The starting design is a 119-residue nanobody (VHH) modelled against a PepSY domain-containing protein from an unclassified Synechococcus. It rests on the target with all three of its binding loops, the CDRs, and part of its framework.

The target sequence, which may be one domain of the protein: MKTAFAQSSALPIPIEEAIRIARSAVPNAVIKEVELEREDGRLVWEVKFTNDIEVKIDATTGNIVDIDD

The starting nanobody: QVQLQESGGGLVQAGGSLRLSCAASERIFRSKIMGWYRQAPGKEREFVATISSGGNTNYADSVKGRFTISRDNAKNTVYLQMNSLKPEDTAVYYCAAISRGSVGLRWYWGQGTQVTVSS

Co-folded model of the target and the binder:
């Protein structure tokens, strides 16, 4: 995924940043799946680890909005 | 008001053991992730161990097999059992949690407890 130069303020944070944020919350764990989805009217990165933890990140702000296991 | 409070630090000989405790408010204890980080003099703070509300644990490679993180729901307390301690483990140990803030989830930090491992 790549943000368009002229639209960067309205585009989601890149997958690499979402991965970095998720790993800060679940250090030293193996990522199984990364998806970008719309949830409750907002765009969300969903980072799922092999230990069944899932980190949900607001794709616009980078804020962690939920962690599920 | 203190939301995370560490205790149990001290001076111990290499090869020894120490158990750290982190007492948390009920809201913070119910957080998604709690854990321990440490900072040695002249170094950046580094990850040690985390535990999720569901009981999933993660450890830094340097402590695997020696340290165990656990939780006691009756006491709203998270523990770090540290065995086979080495001088390299000398640091201030901080309790940390990811819990609800004003916007989304955010990190909360304790004030730290000193662990000194003598050779």
């Amino acid at each position: 995924m790549k943000t368009a130069f002229a639209q960067s303020s309205a585009l989601p944070i890149p997958i690499e940043e979402a991965i970095r944020i998720a790993r800060s919350a679940v250090p030293n764990a193996v990522i199984k799946e990364v998806e970008l989805e719309r949830e409750d009217g907002r765009l969300v990165w969903e980072v799922k680890f092999t230990n069944d933890i899932e980190v949900k990140i607001d794709a616009t702000t980078g804020n962690i909005v939920d962690i599920d296991d | 008001q203190v939301q995370l409070q560490e205790s149990g630090g001290g001076l111990v000989q290499a090869g020894g053991s120490l158990r750290l405790s982190c007492a948390a408010s009920e809201r913070i204890f119910r957080s998604k992730i709690m854990g321990w980080y440490r900072q040695a003099p002249g170094k950046e703070r580094e990850f040690v161990a985390t535990i999720s509300s569901g009981g999933n644990t993660n450890y830094a490679d340097s402590v695997k097999g020696r340290f165990t993180i656990s939780r006691d729901n009756a006491k709203n307390t998270v523990y770090l059992q540290m065995n086979s301690l080495k001088p390299e483990d000398t640091a201030v140990y901080y309790c940390a949690a990811i819990s609800r803030g004003s916007v989304g989830l955010r990190w909360y930090w304790g004030q730290g407890t000193q662990v000194t491992v003598s050779s």

Residues are numbered sequentially along each chain, without an antibody numbering scheme. Every structure and binding outcome here is computed rather than measured.

The target's I67 is surrounded by binder residues K32 and I33 from CDR1 and I98 and L105 from CDR3, and K32 also forms a salt bridge with target D66. In CDR2, S52, G54 and N56 hydrogen-bond to target D69. Binder F47 and T50 lie against target P27, while binder Y59 and D61 hydrogen-bond to target N28.

Each candidate makes one replacement in the binder and is compared with the reference, the best design so far.

## Candidate 1: L105->R

Does L105->R, in CDR3, compromise predicted binding relative to the starting design?

Result: Yes, severely. The leucine lies against target I64, D66 and I67, and its backbone hydrogen-bonds to that of I64. With arginine, the binder cannot be placed reliably. A charged side chain probably suits this partly hydrophobic surface poorly.

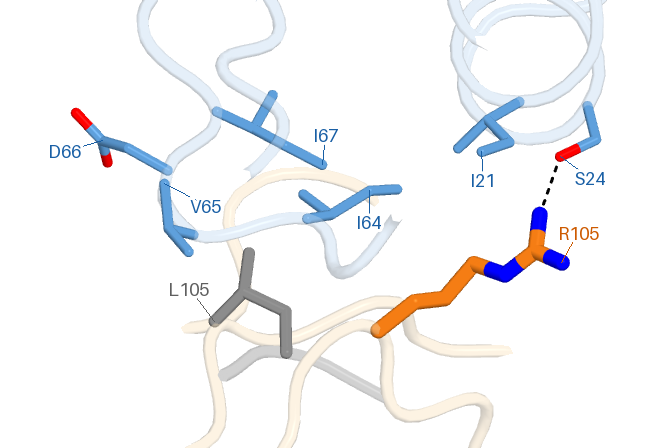
L105->R, with the old side chain in gray, the new one in orange, and target residues including I64, D66 and I67 in blue. Only one of the repeated predictions is pictured each time, with dashes for its possible hydrogen bonds; only those that persist from model to model count as bonds in the text.

## Candidate 2: W107->V

Is W107->V, also in CDR3, a predicted upgrade?

Result: No, a large downgrade. The tryptophan only grazes S24 and A25 on a target helix, yet the valine variant has no dependable binding pose. Such light contact doesn't explain the loss, though the large ring may help hold CDR3 in shape.

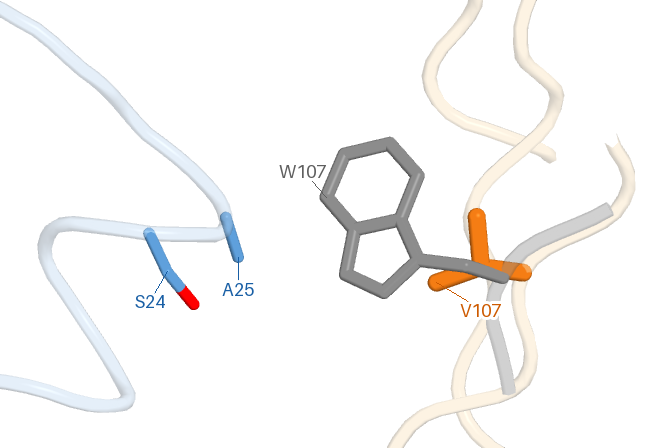
W107->V beside target S24 and A25, with the variant overlaid on the reference pose.

## Candidate 3: G54->Y

Could G54->Y, in CDR2, give the binder a tighter hold on the target?

Result: No, the predicted hold is far looser. The glycine hydrogen-bonds to target D69 through its backbone, and tyrosine leaves the docking uncertain. Glycine takes little room and permits unusual backbone angles, either of which this loop may need.

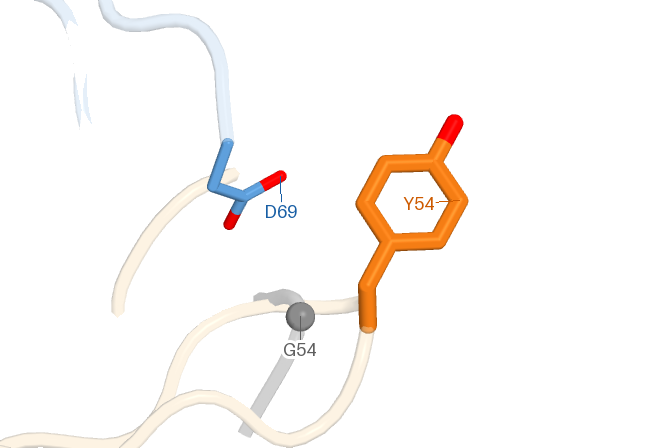
G54->Y next to target D69.

## Candidate 4: W107->Y

Suppose you are deciding whether to order the W107->Y variant. Is it predicted to bind better or worse than the reference?

Result: Much worse. Tryptophan's faint contact with target S24 and A25 gives way to a complex too uncertain to interpret. Tyrosine is aromatic too, so a ring alone seems insufficient at this CDR3 position.

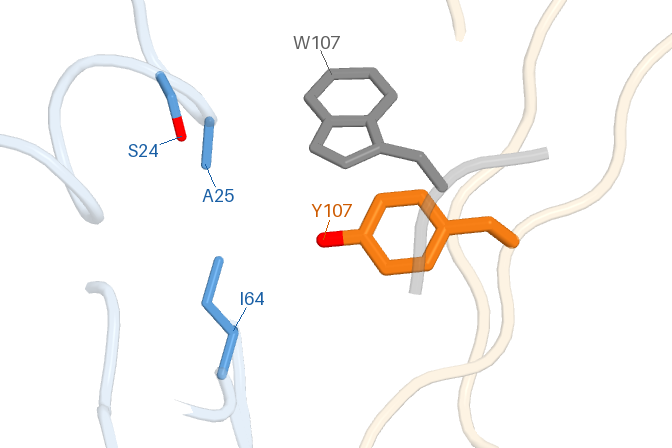
W107->Y with target S24, A25 and I64.

## Candidate 5: N56->I

Is N56->I, in CDR2, an upgrade over the reference for binding?

Result: Yes, it's a predicted upgrade, and it becomes the reference. The asparagine touches target I53 and hydrogen-bonds to D69. Isoleucine gives up that bond and fits against target N51, I53 and D69. Broader packing around the hydrophobic I53 plausibly outweighs the lost bond, since a polar group at a surface can often bond with water instead.

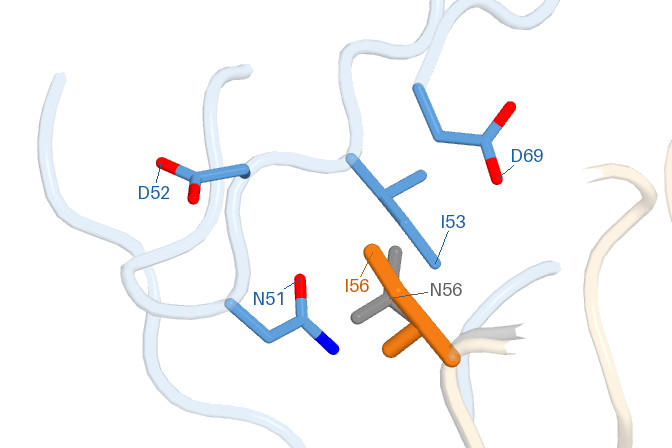
N56->I among target N51, D52, I53 and D69.

## Candidate 6: S52->Y

What happens to affinity when S52->Y is introduced into CDR2?

Result: Predicted affinity falls. The serine hydrogen-bonds to target D69, whereas tyrosine bonds to the backbone of target A25 and leans on V26, I53 and D69. Binder I33 gains contact with target A25 and binder N58 bonds to the backbone of target P27, but binder I56 and N58 both let go of target N51. The new contacts apparently don't repay the lost ones.

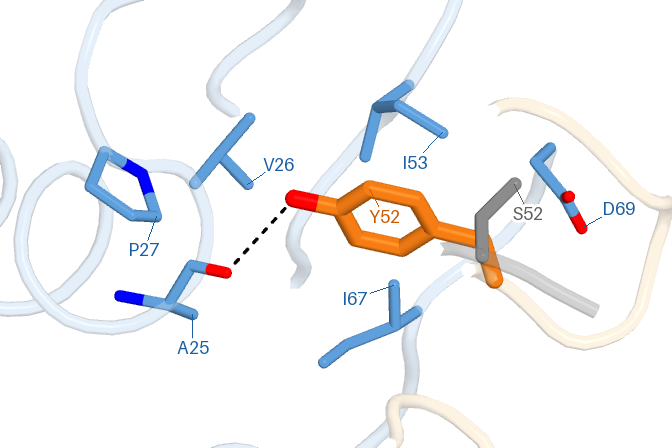
S52->Y with target A25, V26, P27, I53, I67 and D69.

## Candidate 7: I56->F

Does I56->F compromise binding relative to the reference?

Result: Yes, predicted binding suffers badly. Isoleucine fits against target N51, I53 and D69, while phenylalanine yields no convincing arrangement of the two proteins. Both are hydrophobic, which suggests that this CDR2 site also selects for size and shape.

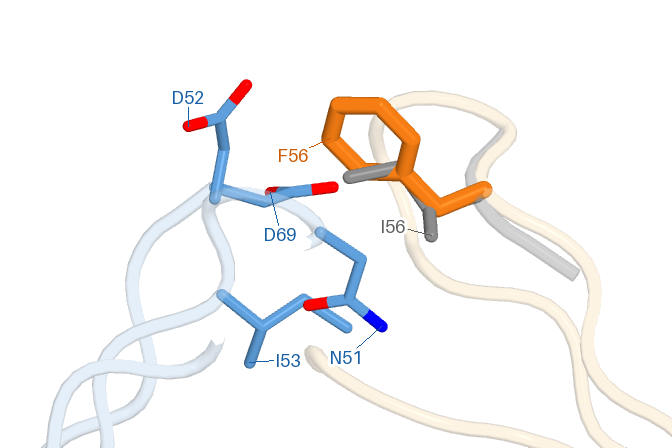
I56->F overlaid on the reference pose, near target N51, D52, I53 and D69.

## Candidate 8: S52->R

Is S52->R an upgrade?

Result: No, the prediction is a steep downgrade. Arginine could in principle turn serine's hydrogen bond with target D69 into a salt bridge, but no trustworthy pose emerges. Opposite charges help only when the geometry allows, and arginine may reach too far.

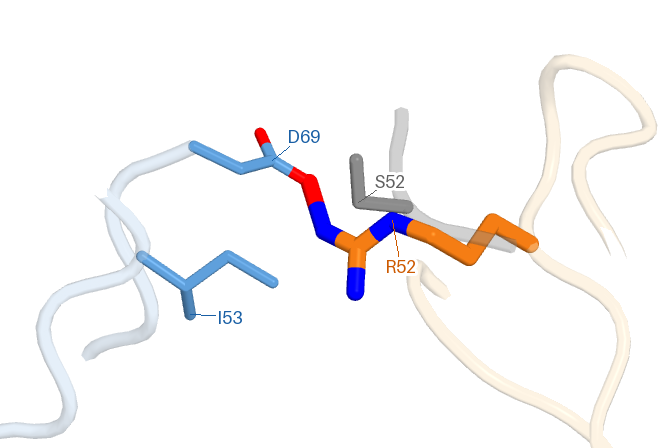
S52->R beside target I53 and D69.

## Candidate 9: I33->V

Could I33->V, in CDR1, tighten the binder's hold?

Result: No, the modelled hold is looser. Both side chains rest on target I67, so no lost partner explains the drop. Valine is one carbon smaller and may simply fill the space less completely.

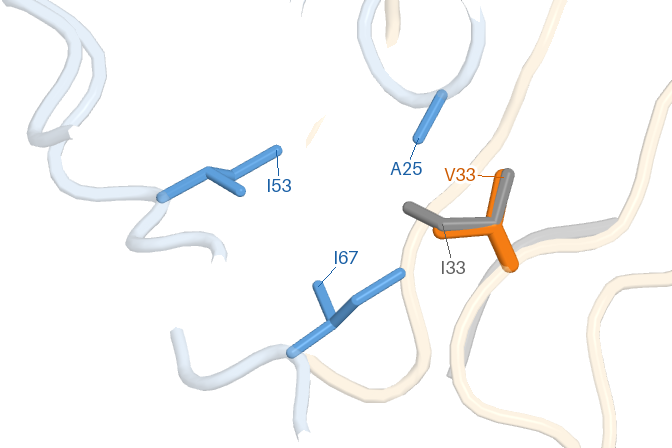
I33->V with target A25, I53 and I67.

## Candidate 10: N58->H

If you order the N58->H variant, should you expect better or worse binding than the reference?

Result: Worse; predicted binding drops sharply. In the reference, this CDR2 asparagine hydrogen-bonds to target N51. With histidine, the binder's placement is unresolved. Histidine can form hydrogen bonds too, but its bulkier ring may not present them where the amide does.

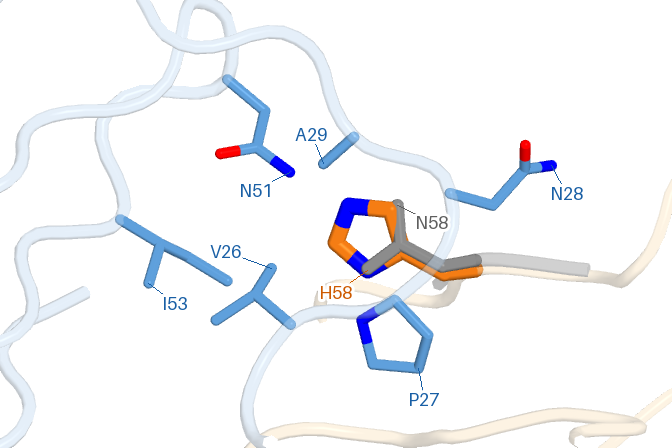
N58->H near target residues including P27, N28 and N51.

## Candidate 11: I98->L

For binding, is I98->L in CDR3 an upgrade over the reference?

Result: Yes, a computed upgrade, carried forward alongside N56->I. Isoleucine contacts target A25 and I67, and leucine keeps only I67. Elsewhere in the loop, binder R100 gains a hydrogen bond to the backbone of target V65, while binder L105 loses contact with V65. Moving the side chain's branch point may let CDR3 settle more favorably, so the benefit could lie beyond the replaced residue.

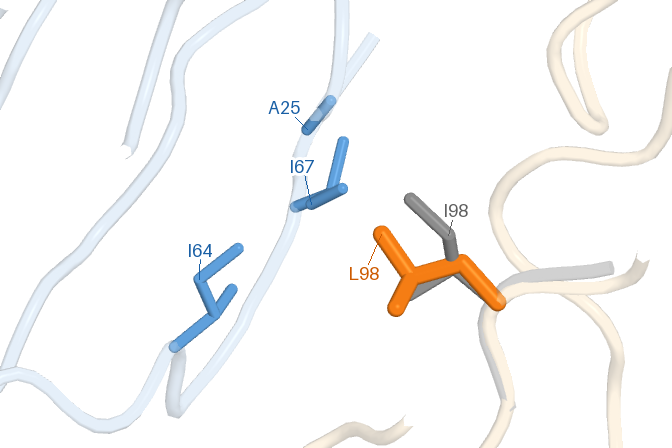
I98->L with target A25, I64 and I67.

## Candidate 12: L98->N

What does L98->N do to affinity for the target?

Result: Predicted affinity falls a long way. Leucine sits against target I67, which asparagine hardly reaches. New contacts from binder S52 to target D69 and from binder W107 to target A25 don't compensate. The two side chains have similar outlines, so the likely problem is a polar amide facing a hydrophobic surface.

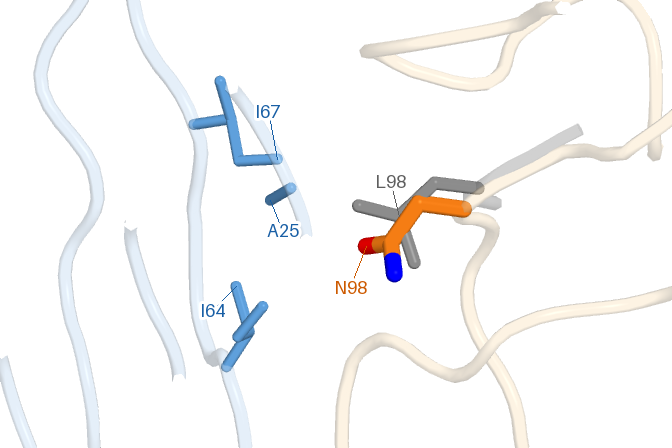
L98->N near target A25, I64 and I67.

## Candidate 13: S52->N

Is predicted binding compromised by S52->N?

Result: Yes, heavily. Serine supplies a hydrogen bond to target D69, and although asparagine is also polar, its variant cannot be docked with confidence. Size alone is no explanation, because the larger tyrosine does less harm. The exact placement of serine's hydroxyl may matter, with tyrosine partly compensating through other contacts.

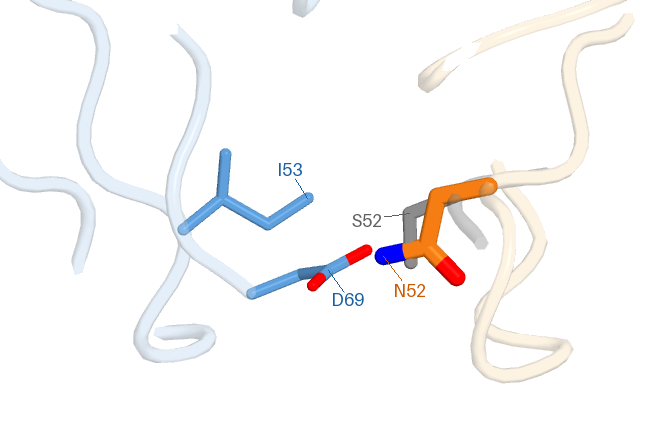
S52->N next to target I53 and D69.

## Candidate 14: I33->L

Does I33->L count as an upgrade?

Result: No, a predicted downgrade. Isoleucine presses on target I67, whereas leucine merely brushes target A25. The hydrogen bonds from binder N58 to target N51 and from binder R100 to target V65 disappear, and N58 turns to the backbone of target P27. Binder L105 trades target I67 for V65, and binder I56 picks up target D52. As with valine, poorer packing around I67 is a plausible cause.

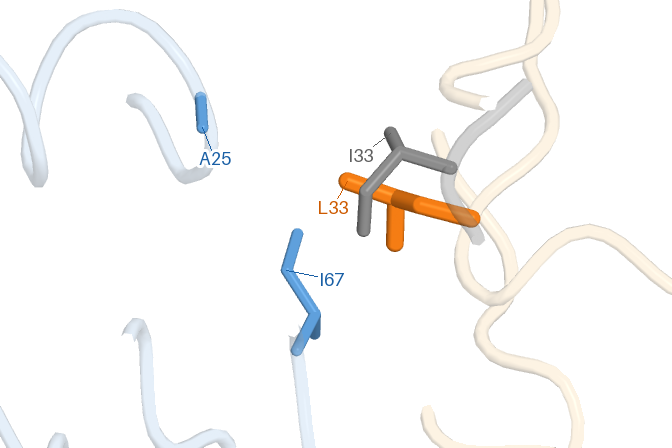
I33->L with target A25 and I67.

## Candidate 15: I56->T

Could I56->T give the binder a firmer grip?

Result: No, the computed grip is looser. Threonine keeps isoleucine's contacts with target N51 and I53, and the backbone of binder V103 gains a hydrogen bond to target N63. The contacts alone don't account for the decline, but a smaller, more polar side chain probably covers I53 less well.

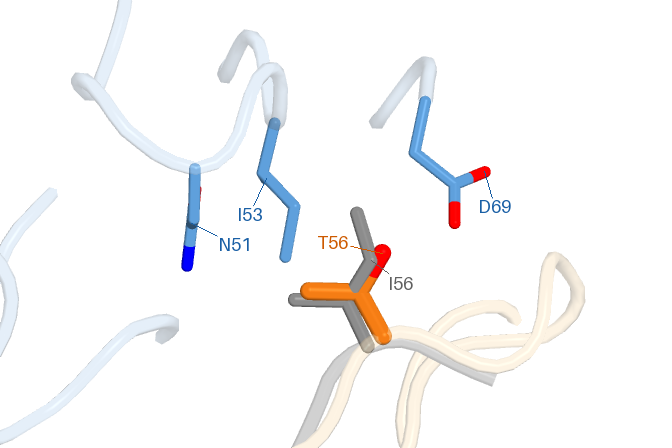
I56->T beside target N51, I53 and D69.

## Candidate 16: W107->M

Say the W107->M variant is up for ordering. Is it expected to bind better or worse than the reference?

Result: Far worse. Tryptophan skims target S24 and A25, and methionine makes no consistent contact with the target. Together with the valine and tyrosine results, this suggests that tryptophan's broad double ring supports the binder's own structure.

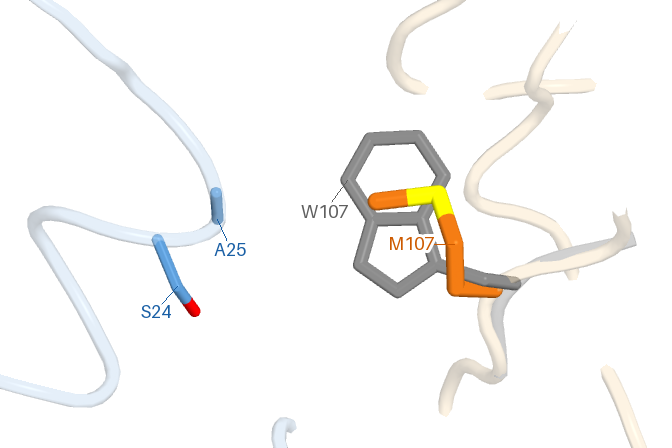
W107->M near target S24 and A25.

## Candidate 17: Y59->F

Is Y59->F, in CDR2, a step up from the reference?

Result: No, it's a sideways move in predicted binding, and the reference keeps tyrosine. Both residues hydrogen-bond to target N28 through the backbone, which is probably why removing the side-chain hydroxyl matters so little.

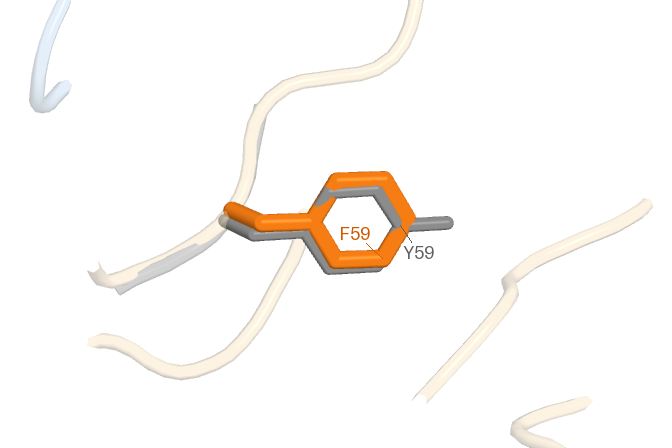
Y59->F, with no target residue close enough to be drawn.

## Candidate 18: L105->F

What happens to affinity when L105->F is introduced?

Result: Predicted affinity holds about steady, and the reference keeps leucine. Phenylalanine preserves the backbone hydrogen bond with target I64 and the packing against I64 and D66, while exchanging I67 for V65. Binder K32 loses its salt bridge to target D66. Given the arginine result, this position seems to care more about hydrophobic character than exact shape.

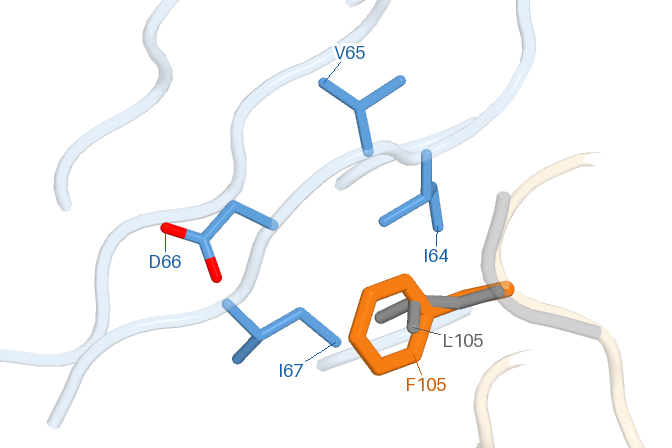
L105->F along target I64, V65, D66 and I67.

## The best design and what the target wants

The best design combines N56->I/I98->L. Its predicted binding is far better than the start's, with moderate confidence in the modelled interface.

Its sequence: QVQLQESGGGLVQAGGSLRLSCAASERIFRSKIMGWYRQAPGKEREFVATISSGGITNYADSVKGRFTISRDNAKNTVYLQMNSLKPEDTAVYYCAALSRGSVGLRWYWGQGTQVTVSS

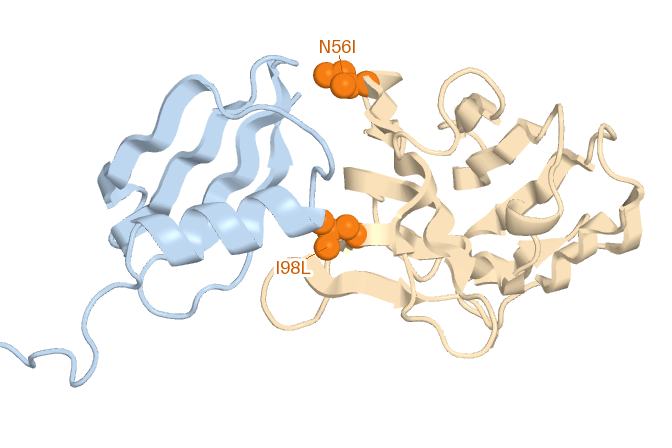
The whole final complex, with the target in pale blue, the binder in pale orange, and the N56->I/I98->L side chains as orange spheres.

The predictions favor a binder that covers the target strand around I67 with well-fitted hydrophobic side chains. On the binder, that means isoleucine at 33, leucine at 98, and leucine or phenylalanine at 105. A second patch, around target I53, favors isoleucine at binder position 56 over polar asparagine and threonine or bulky phenylalanine.

Polar contacts frame this packing. Binder S52, S53 and the backbone of G54 hydrogen-bond to target D69, and binder N58 to target N51. The predictions prefer S52, G54 and N58 to every alternative tried. Binder K32 pairs with target D66, while binder R100 and L105 bond to the target backbone at V65 and I64. Target P27 meets binder F47, and target N28 bonds to binder D61 and the backbone at 59, where tyrosine and phenylalanine serve about equally.

The replacements to avoid, by these predictions, are those that put arginine at 105 or a polar amide at 98, add an aromatic ring at 54 or 56, or disturb the short hydrogen-bonding side chains at 52 and 58. They also strongly favor keeping the binder's W107, however lightly it touches the target.